# Designing a minibinder for a Thauera DUF4142 protein

The target was a DUF4142 domain-containing protein from Thauera.

Target sequence: MAPHLTLASLLLVFAAGMTAQVHAADQQASTLSREACALVRHDIDAVSARIREAMAEHAKVPMRAADYETLAAALDSHFEALHTNRPTAGTQRVQASVLLSDMRDSVALMRRAARLDARQLAVLRIEQDHRLYELLLKTLDCAETPPTPNTADTAISR

Starting binder sequence: MDKDEEEFRELLLEVFPYRSRRGSPDEKRGFAASAAKLFAVQNGFSPERTASLKRFAAELVEELIEEMR

In silico complex, binder last:
Amino acid sequence: MAPHLTLASLLLVFAAGMTAQVHAADQQASTLSREACALVRHDIDAVSARIREAMAEHAKVPMRAADYETLAAALDSHFEALHTNRPTAGTQRVQASVLLSDMRDSVALMRRAARLDARQLAVLRIEQDHRLYELLLKTLDCAETPPTPNTADTAISR
Amino acid sequence: MDKDEEEFRELLLEVFPYRSRRGSPDEKRGFAASAAKLFAVQNGFSPERTASLKRFAAELVEELIEEMR
């Protein structure tokens, strides 16, 4: 089996198939495959959850350097996954790349900044970029496969 | 520039993404404003000092954005 051929075929199928099937106007800019979009939504939600959990765990006892480093490692894993599944075409390509790069720069600050308050501001910077990335995702067409039973179940459950 | 403004400036410069970005000034302005608010809350600033720090941050971020052009 040729891994390079399989990888290239997979990427081509995602890009070519989705672009050819999606509506034009607002979404000609960028379309993600159904699978990539689900992975992106998962990692975006995980970032929010991980930051909220860290804030809740440290509501009474401030985060120390090791706590920032633990959070940074978790977030970096999600940002790597988001980078893998980022929009690579269309009008959203540049903004997605900029936001992900900035969030990963902030992860580096969380790990290495000498001052704890600088590490805290790096988390704030991630929260702002993450919110902008969420908004960016709303402008993407996630190659919706009608009818997706899981989508209907999710909507019913809130 | 008072001691709180000096400390805020040093903090902002350490985390400011001036080297990694061009063409995203509104995001940088938003970050500076949010950083000033966070600093003000952490140091127990009155509303008046908070507004003063936000103005300082807005001026500082314009200098940083201009340096990145």

All structures and binding changes described here are computational predictions, not experimental observations.

## The helical face and its edges

The first step combined L11F and E27Q, and the predicted affinity trailed that of the parent sequence, here the starting binder. Binder L11 in helix 1 had rested against target D117, A118 and L121, and E27 in helix 2 against target L132. The variant could not be placed reliably, so the cause remained uncertain.

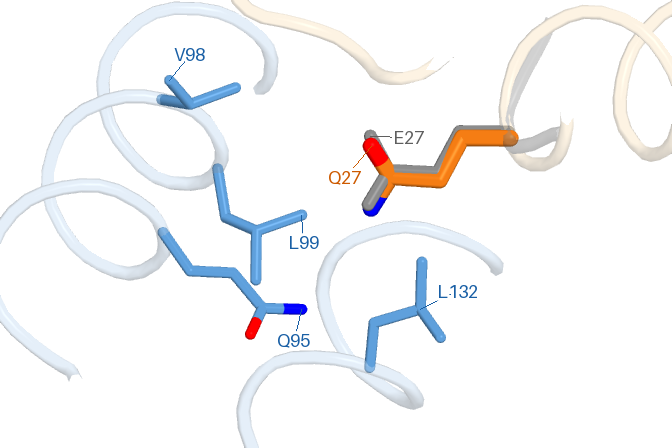
E27Q is superposed on the parent pose near target V98, L99 and L132, with the old side chain gray, the new one orange and target residues blue. Only one of the repeated predictions is pictured each time, with dashes for its possible hydrogen bonds; the text counts only contacts that most of the models share.

Between the parent sequence and a variant carrying A35Q and L38V, the better predicted binder was the parent. Both helix 2 residues had lain against target L121, with L38 also reaching target Q120. No dependable pose emerged, but a larger polar residue beside a shortened nonpolar one may have fitted this patch poorly.

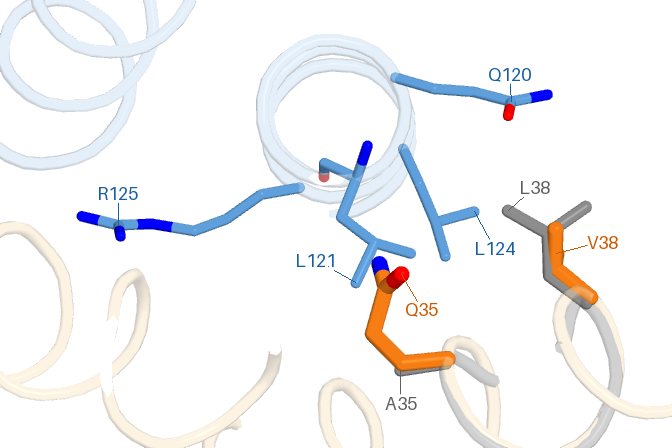
A35Q and L38V are superposed on the parent pose near target Q120, L121, L124 and R125.

For E7Q, P17E and G23H together, the computed outcome was improved engagement of the target, and the variant became the parent sequence. Binder E7 in helix 1 had paired with target R115 but lain near the like charge of target D117. Glutamine hydrogen-bonded to R115 without that repulsion. Binder position 17 lost its contact with target R125, while H23 in the loop grazed target D102 and D105. The pose also shifted, and no single mutation could be credited.

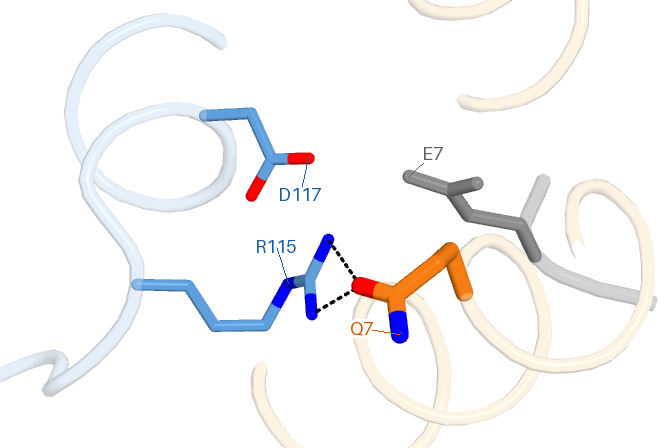
E7Q is shown with target R115 and D117.

Against this new parent, the L11F and S34A variant lost heavily on predicted affinity. Binder L11 had nestled against target R115, D117 and A118, whereas S34 only brushed target L121. As with the earlier L11F variant, no reliable pose was found, suggesting that the site had little room for an aromatic ring.

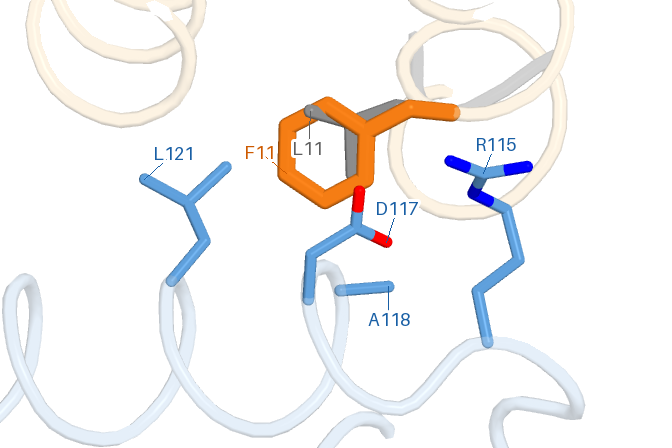
L11F is superposed on the parent pose near target R115, D117, A118 and L121.

Y18V and S34Q were modeled next and appeared to enhance binding, so both were carried forward. At the end of helix 1, valine kept tyrosine's contacts with target L109 and R112, though it gave up target A113 and a hydrogen bond. In helix 2, the longer Q34 reached target R125 and hydrogen-bonded to target Q128. Binder V15 also gained contact with target L109, and binder S20 bonded to target D105. These additions plausibly outweighed the losses.

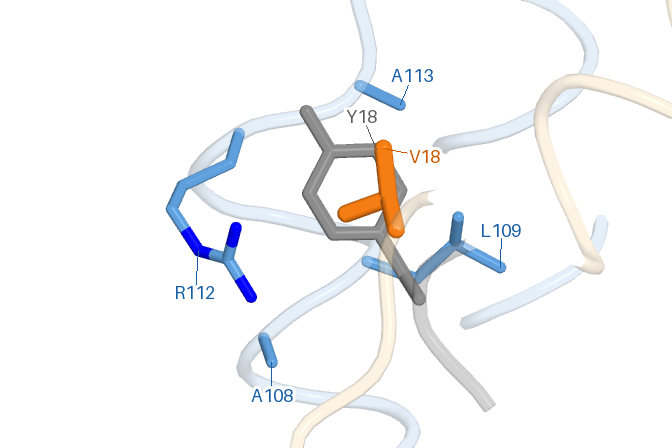
Y18V is shown with target A108, L109, R112 and A113.

## The loop and its flanking helices

The E10H and R21F mutant was classed as strongly affinity-reducing in the prediction, and the parent sequence was retained. Binder E10 had formed a salt bridge with target R115, which histidine scarcely touched. Loop residue R21 had bonded to target S101 and paired with target D102, but phenylalanine found no lasting partner. The pose shifted, and binder S20 and H23 released target D105. Removing two charge pairs probably contributed to the loss.

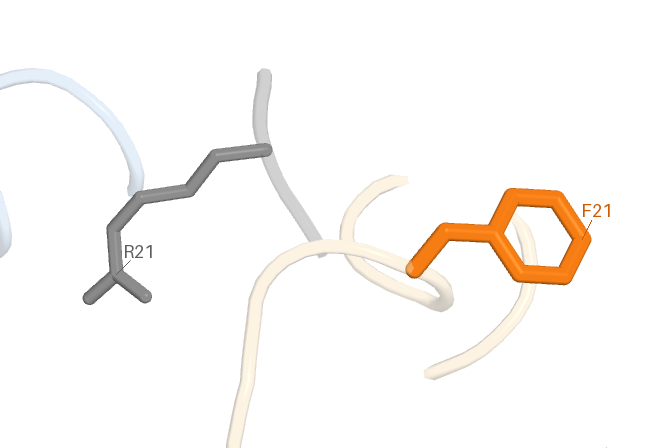
R21F is shown with the parent superposed on the new pose and no target residue close enough to draw.

The predicted affinity conferred by S20E and Q34D fell below that of the parent sequence. Both new acids formed salt bridges, binder E20 with target R112 and D34 with target R125. However, position 34 lost its hydrogen bond to target Q128, and binder R21 left target S101 and D102 for D105. The new charge pairs apparently did not repay what they displaced.

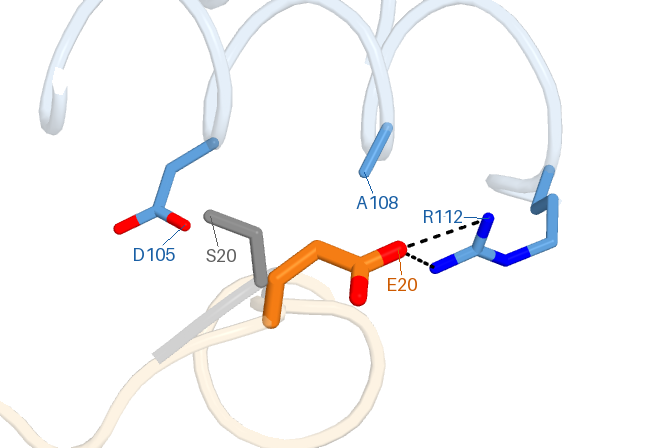
S20E is shown with target D105, A108 and R112.

Of the parent sequence and the R21H and Q42Y variant, the parent was by far the better predicted binder. Histidine, shorter than arginine and mostly uncharged, kept neither link to target S101 and D102. In helix 2, tyrosine lay against target Q120 without the hydrogen bond that Q42 had made. Binder S20 also lost target D105, so polar contacts disappeared at both ends of the interface.

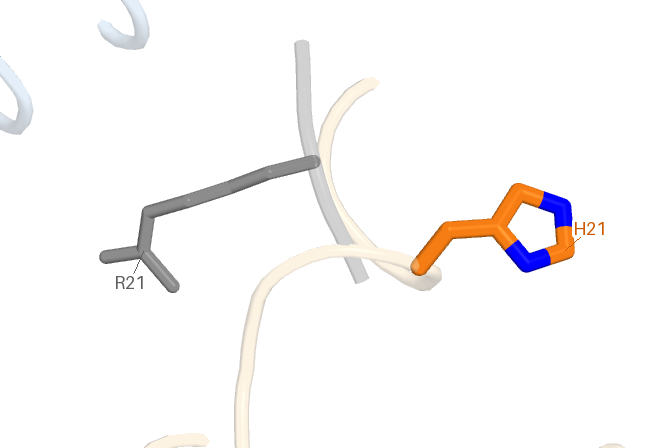
R21H is shown with the parent superposed on the new pose and no target residue within drawing range.

The computed outcome of R21V with L38K was a large loss of engagement. Valine likewise made no stable contact from position 21. Lysine at position 38 still touched target Q120 but exchanged target L121 for L124, putting a charge beside nonpolar surface. The binder shifted, and its Q7 lost the hydrogen bond to target R115. Either mutation could have been responsible.

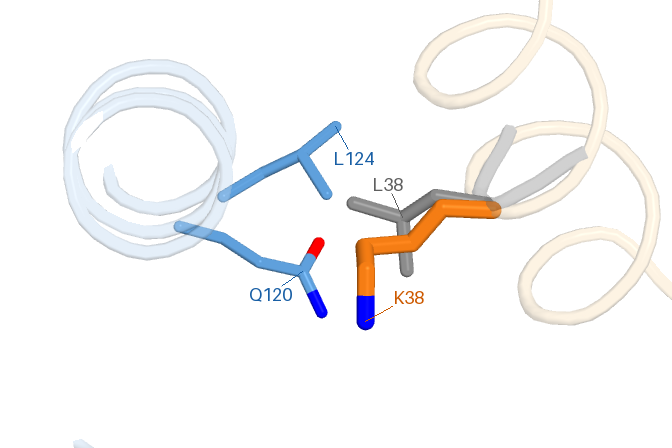
L38K is shown with target Q120 and L124.

Against the parent sequence, the variant with E10D, V15A and A51E lost by a wide margin on predicted affinity. Aspartate kept the charge of binder E10 but seemed too short to pair with target R115. Alanine at position 15 retained target L109 but no longer reached target L121. Position 51, in helix 3, had no steady target contact in either form, which pointed toward the shortened helix 1 side chains.

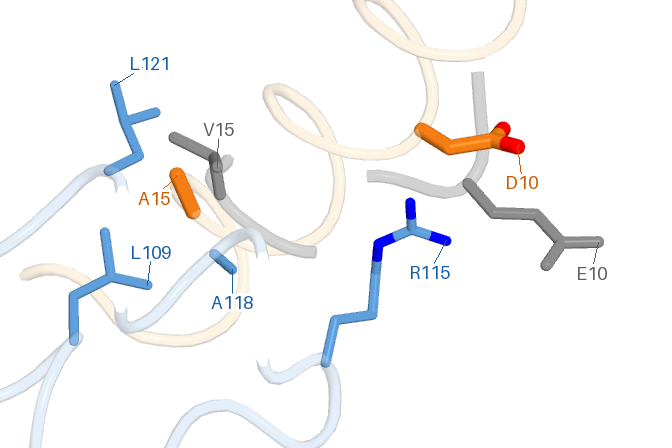
E10D and V15A are shown with target L109, R115, A118 and L121.

When E14A, R19L and Q42A were modeled together, they appeared to impair binding severely. Binder E14 had lain along the target loop from A113 to R115 and hydrogen-bonded to its backbone, whereas alanine touched only R115. Binder position 19 traded a backbone hydrogen bond with target R112 for packing against target L109, and A42 lost target Q120. The new nonpolar contact probably could not offset so many missing bonds.

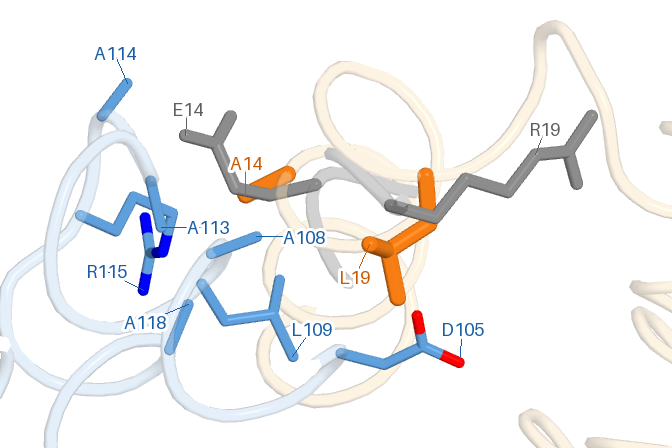
E14A and R19L are shown with target D105, L109, A113, A114 and R115.

The triple loop mutant R19H, S20K and H23A was predicted to be sharply affinity-reducing. Binder H19 settled against target D105 and L109, but K20 and A23 lost the hydrogen bonds their predecessors had made to D105. Binder R21 also released target D102. A positive charge near an acidic patch was apparently no substitute for well-placed hydrogen bonds.

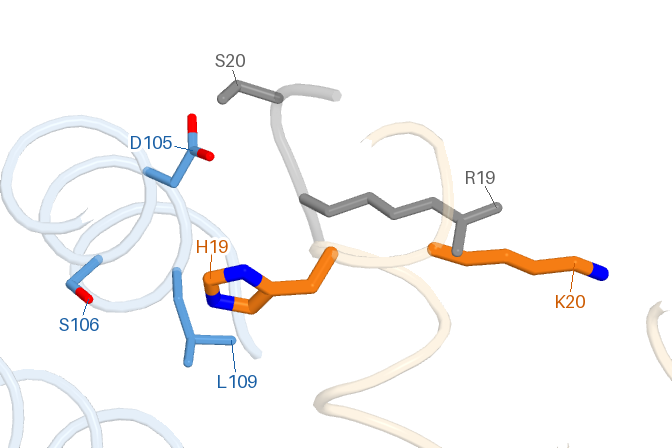
R19H and S20K are shown with target D105, S106 and L109.

## Contacts around target L121 and R125

The predicted affinity conferred by F31Q, L38I and F39L, all in helix 2, lagged far behind that of the parent sequence. Binder F31 had lain against target R125 and L38 against target Q120 and L121, while F39 skimmed target D117. No trustworthy pose was obtained. Altering three hydrophobic residues might have disturbed either the interface or the binder's own fold.

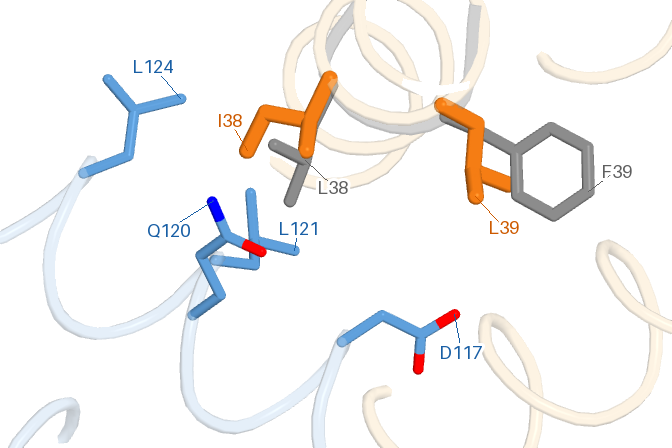
L38I and F39L are superposed on the parent pose near target D117, Q120, L121 and L124.

Between the parent sequence and the L11D, E14Y and S20Q variant, the parent was expected to bind much better. The variant's placement was uncertain, but aspartate at binder position 11 would have put a negative charge where leucine had packed against target D117 and A118. The other mutations replaced binder residues that had bonded to target A114 and D105.

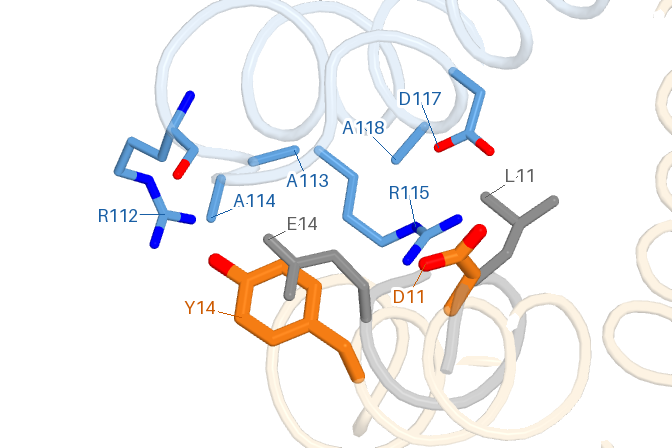
L11D and E14Y are superposed on the parent pose near target A114, R115, D117 and A118.

For Q7N, Q34M and Q42E, the modeled outcome was a loss of engagement. Binder N7 and E42 preserved the hydrogen bonds to target R115 and Q120. Methionine spread over target L121, L124, R125 and Q128 but gave up the bond to Q128, and binder R21 and H23 lost bonds to target S101 and D105. Broader packing seemingly failed to compensate.

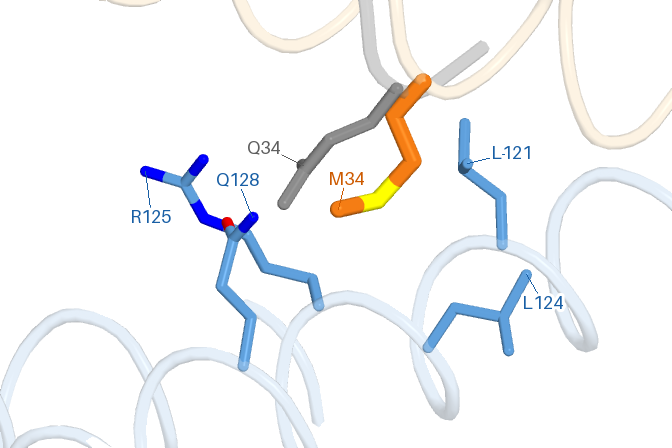
Q34M is shown with target L121, L124, R125 and Q128.

Against the parent sequence, the R19F and F31I variant won on predicted affinity and took its place. Binder position 19 gave up its backbone bond to target R112, but the ring spanned target D105, L109 and R125. Neither leucine nor histidine there had reached R125, which may have mattered, though each had come with other mutations. Binder I31 kept the contact with target R125, and binder V15 regained target A118.

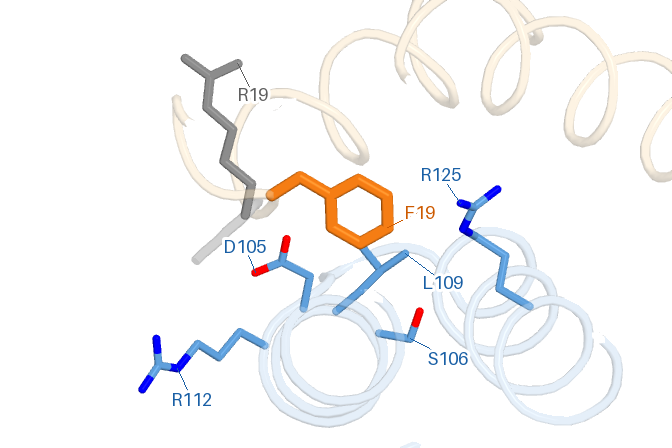
R19F is shown with target D105, L109, R112 and R125.

## The target loop and the periphery

E14M and V15K, modeled on this parent, appeared to impair binding greatly, and no pose could be assigned with confidence. Methionine could not have reproduced the hydrogen bonds from binder E14 to the backbone of target A114 and R115. Lysine would have brought a charge into the nonpolar site that binder V15 occupied among target L109, A118 and L121.

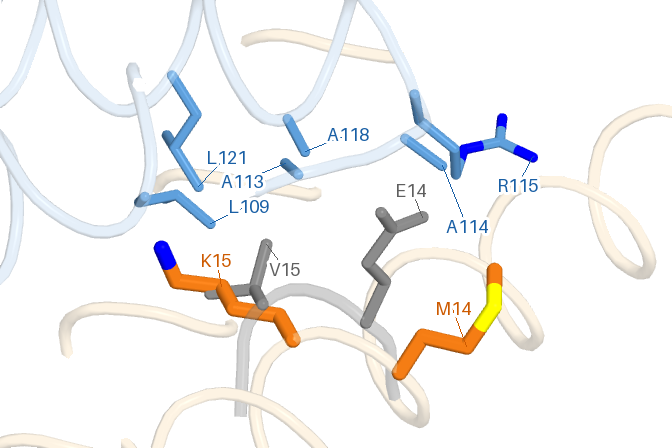
E14M and V15K are superposed on the parent pose near target L109, A114, R115, A118 and L121.

The E27D and F39L mutant was classed as affinity-reducing in the prediction. In helix 2, neither residue at position 27 held the target steadily, and leucine at position 39 lost only a glancing contact with target D117. The contacts did not explain the result.

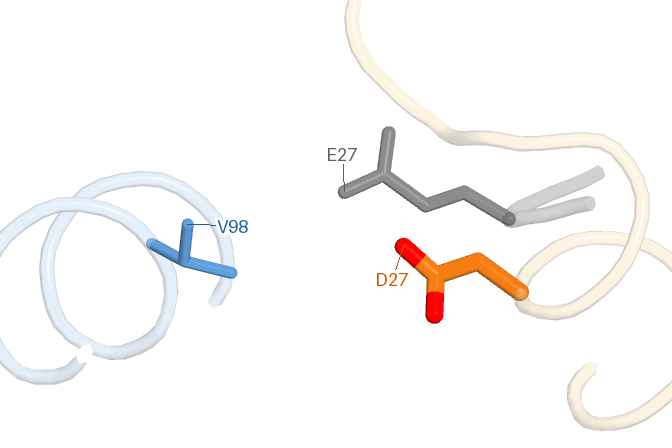
E27D is shown with target V98.

The predicted affinity conferred by E14K and S20A was far below that of the parent sequence, and the pose was unresolved. Lysine would have replaced a hydrogen-bond acceptor with a positive charge beside target R115, while alanine removed the hydroxyl suited to bonding with target D105. Every variant that replaced binder E14 or S20 had fared worse, although none tested either position alone.

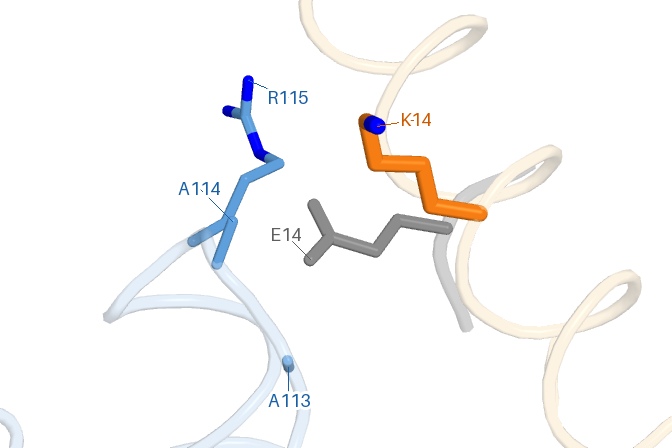
E14K is superposed on the parent pose near target A113, A114 and R115.

## What the target favors

The best design carried E7Q, P17E, Y18V, R19F, G23H, F31I and S34Q. It was predicted to bind far better than the starting binder, with a confidently modeled interface.

Final binder sequence: MDKDEEQFRELLLEVFEVFSRRHSPDEKRGIAAQAAKLFAVQNGFSPERTASLKRFAAELVEELIEEMR

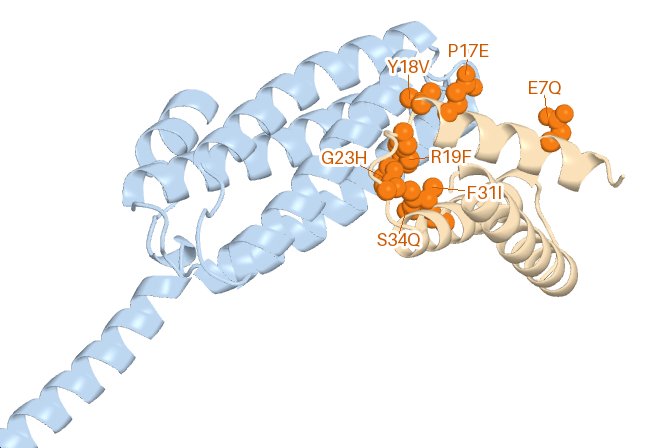
The final complex is shown with the target pale blue, the binder pale orange and the mutated side chains as orange spheres.

Because mutations were always combined, preferences at individual positions are inferences. The predictions favor a nonpolar center, with aliphatic binder residues L11, V15, V18 and L38 covering target L109, A118, L121 and L124. Beside them, the ring of binder F19 spans target L109 and R125, and binder I31 also rests on R125.

Around this center, the predictions favor polar side chains of the appropriate length. Binder Q7 and E10 engage target R115, and binder E14 bonds to the target loop's backbone. Binder S20 meets target D105, binder Q34 meets target R125 and Q128, and binder Q42 meets target Q120. Binder R21 also seems worth keeping: every variant replacing it fared far worse, although its salt bridge to target D102 was not among the final contacts.

The predictions disfavor charges at binder positions 11, 15 and 38, an aromatic ring at 11, shortened side chains at 10, 15 and 38, and trading the peripheral hydrogen bonds for extra packing or new salt bridges at 34 and 42.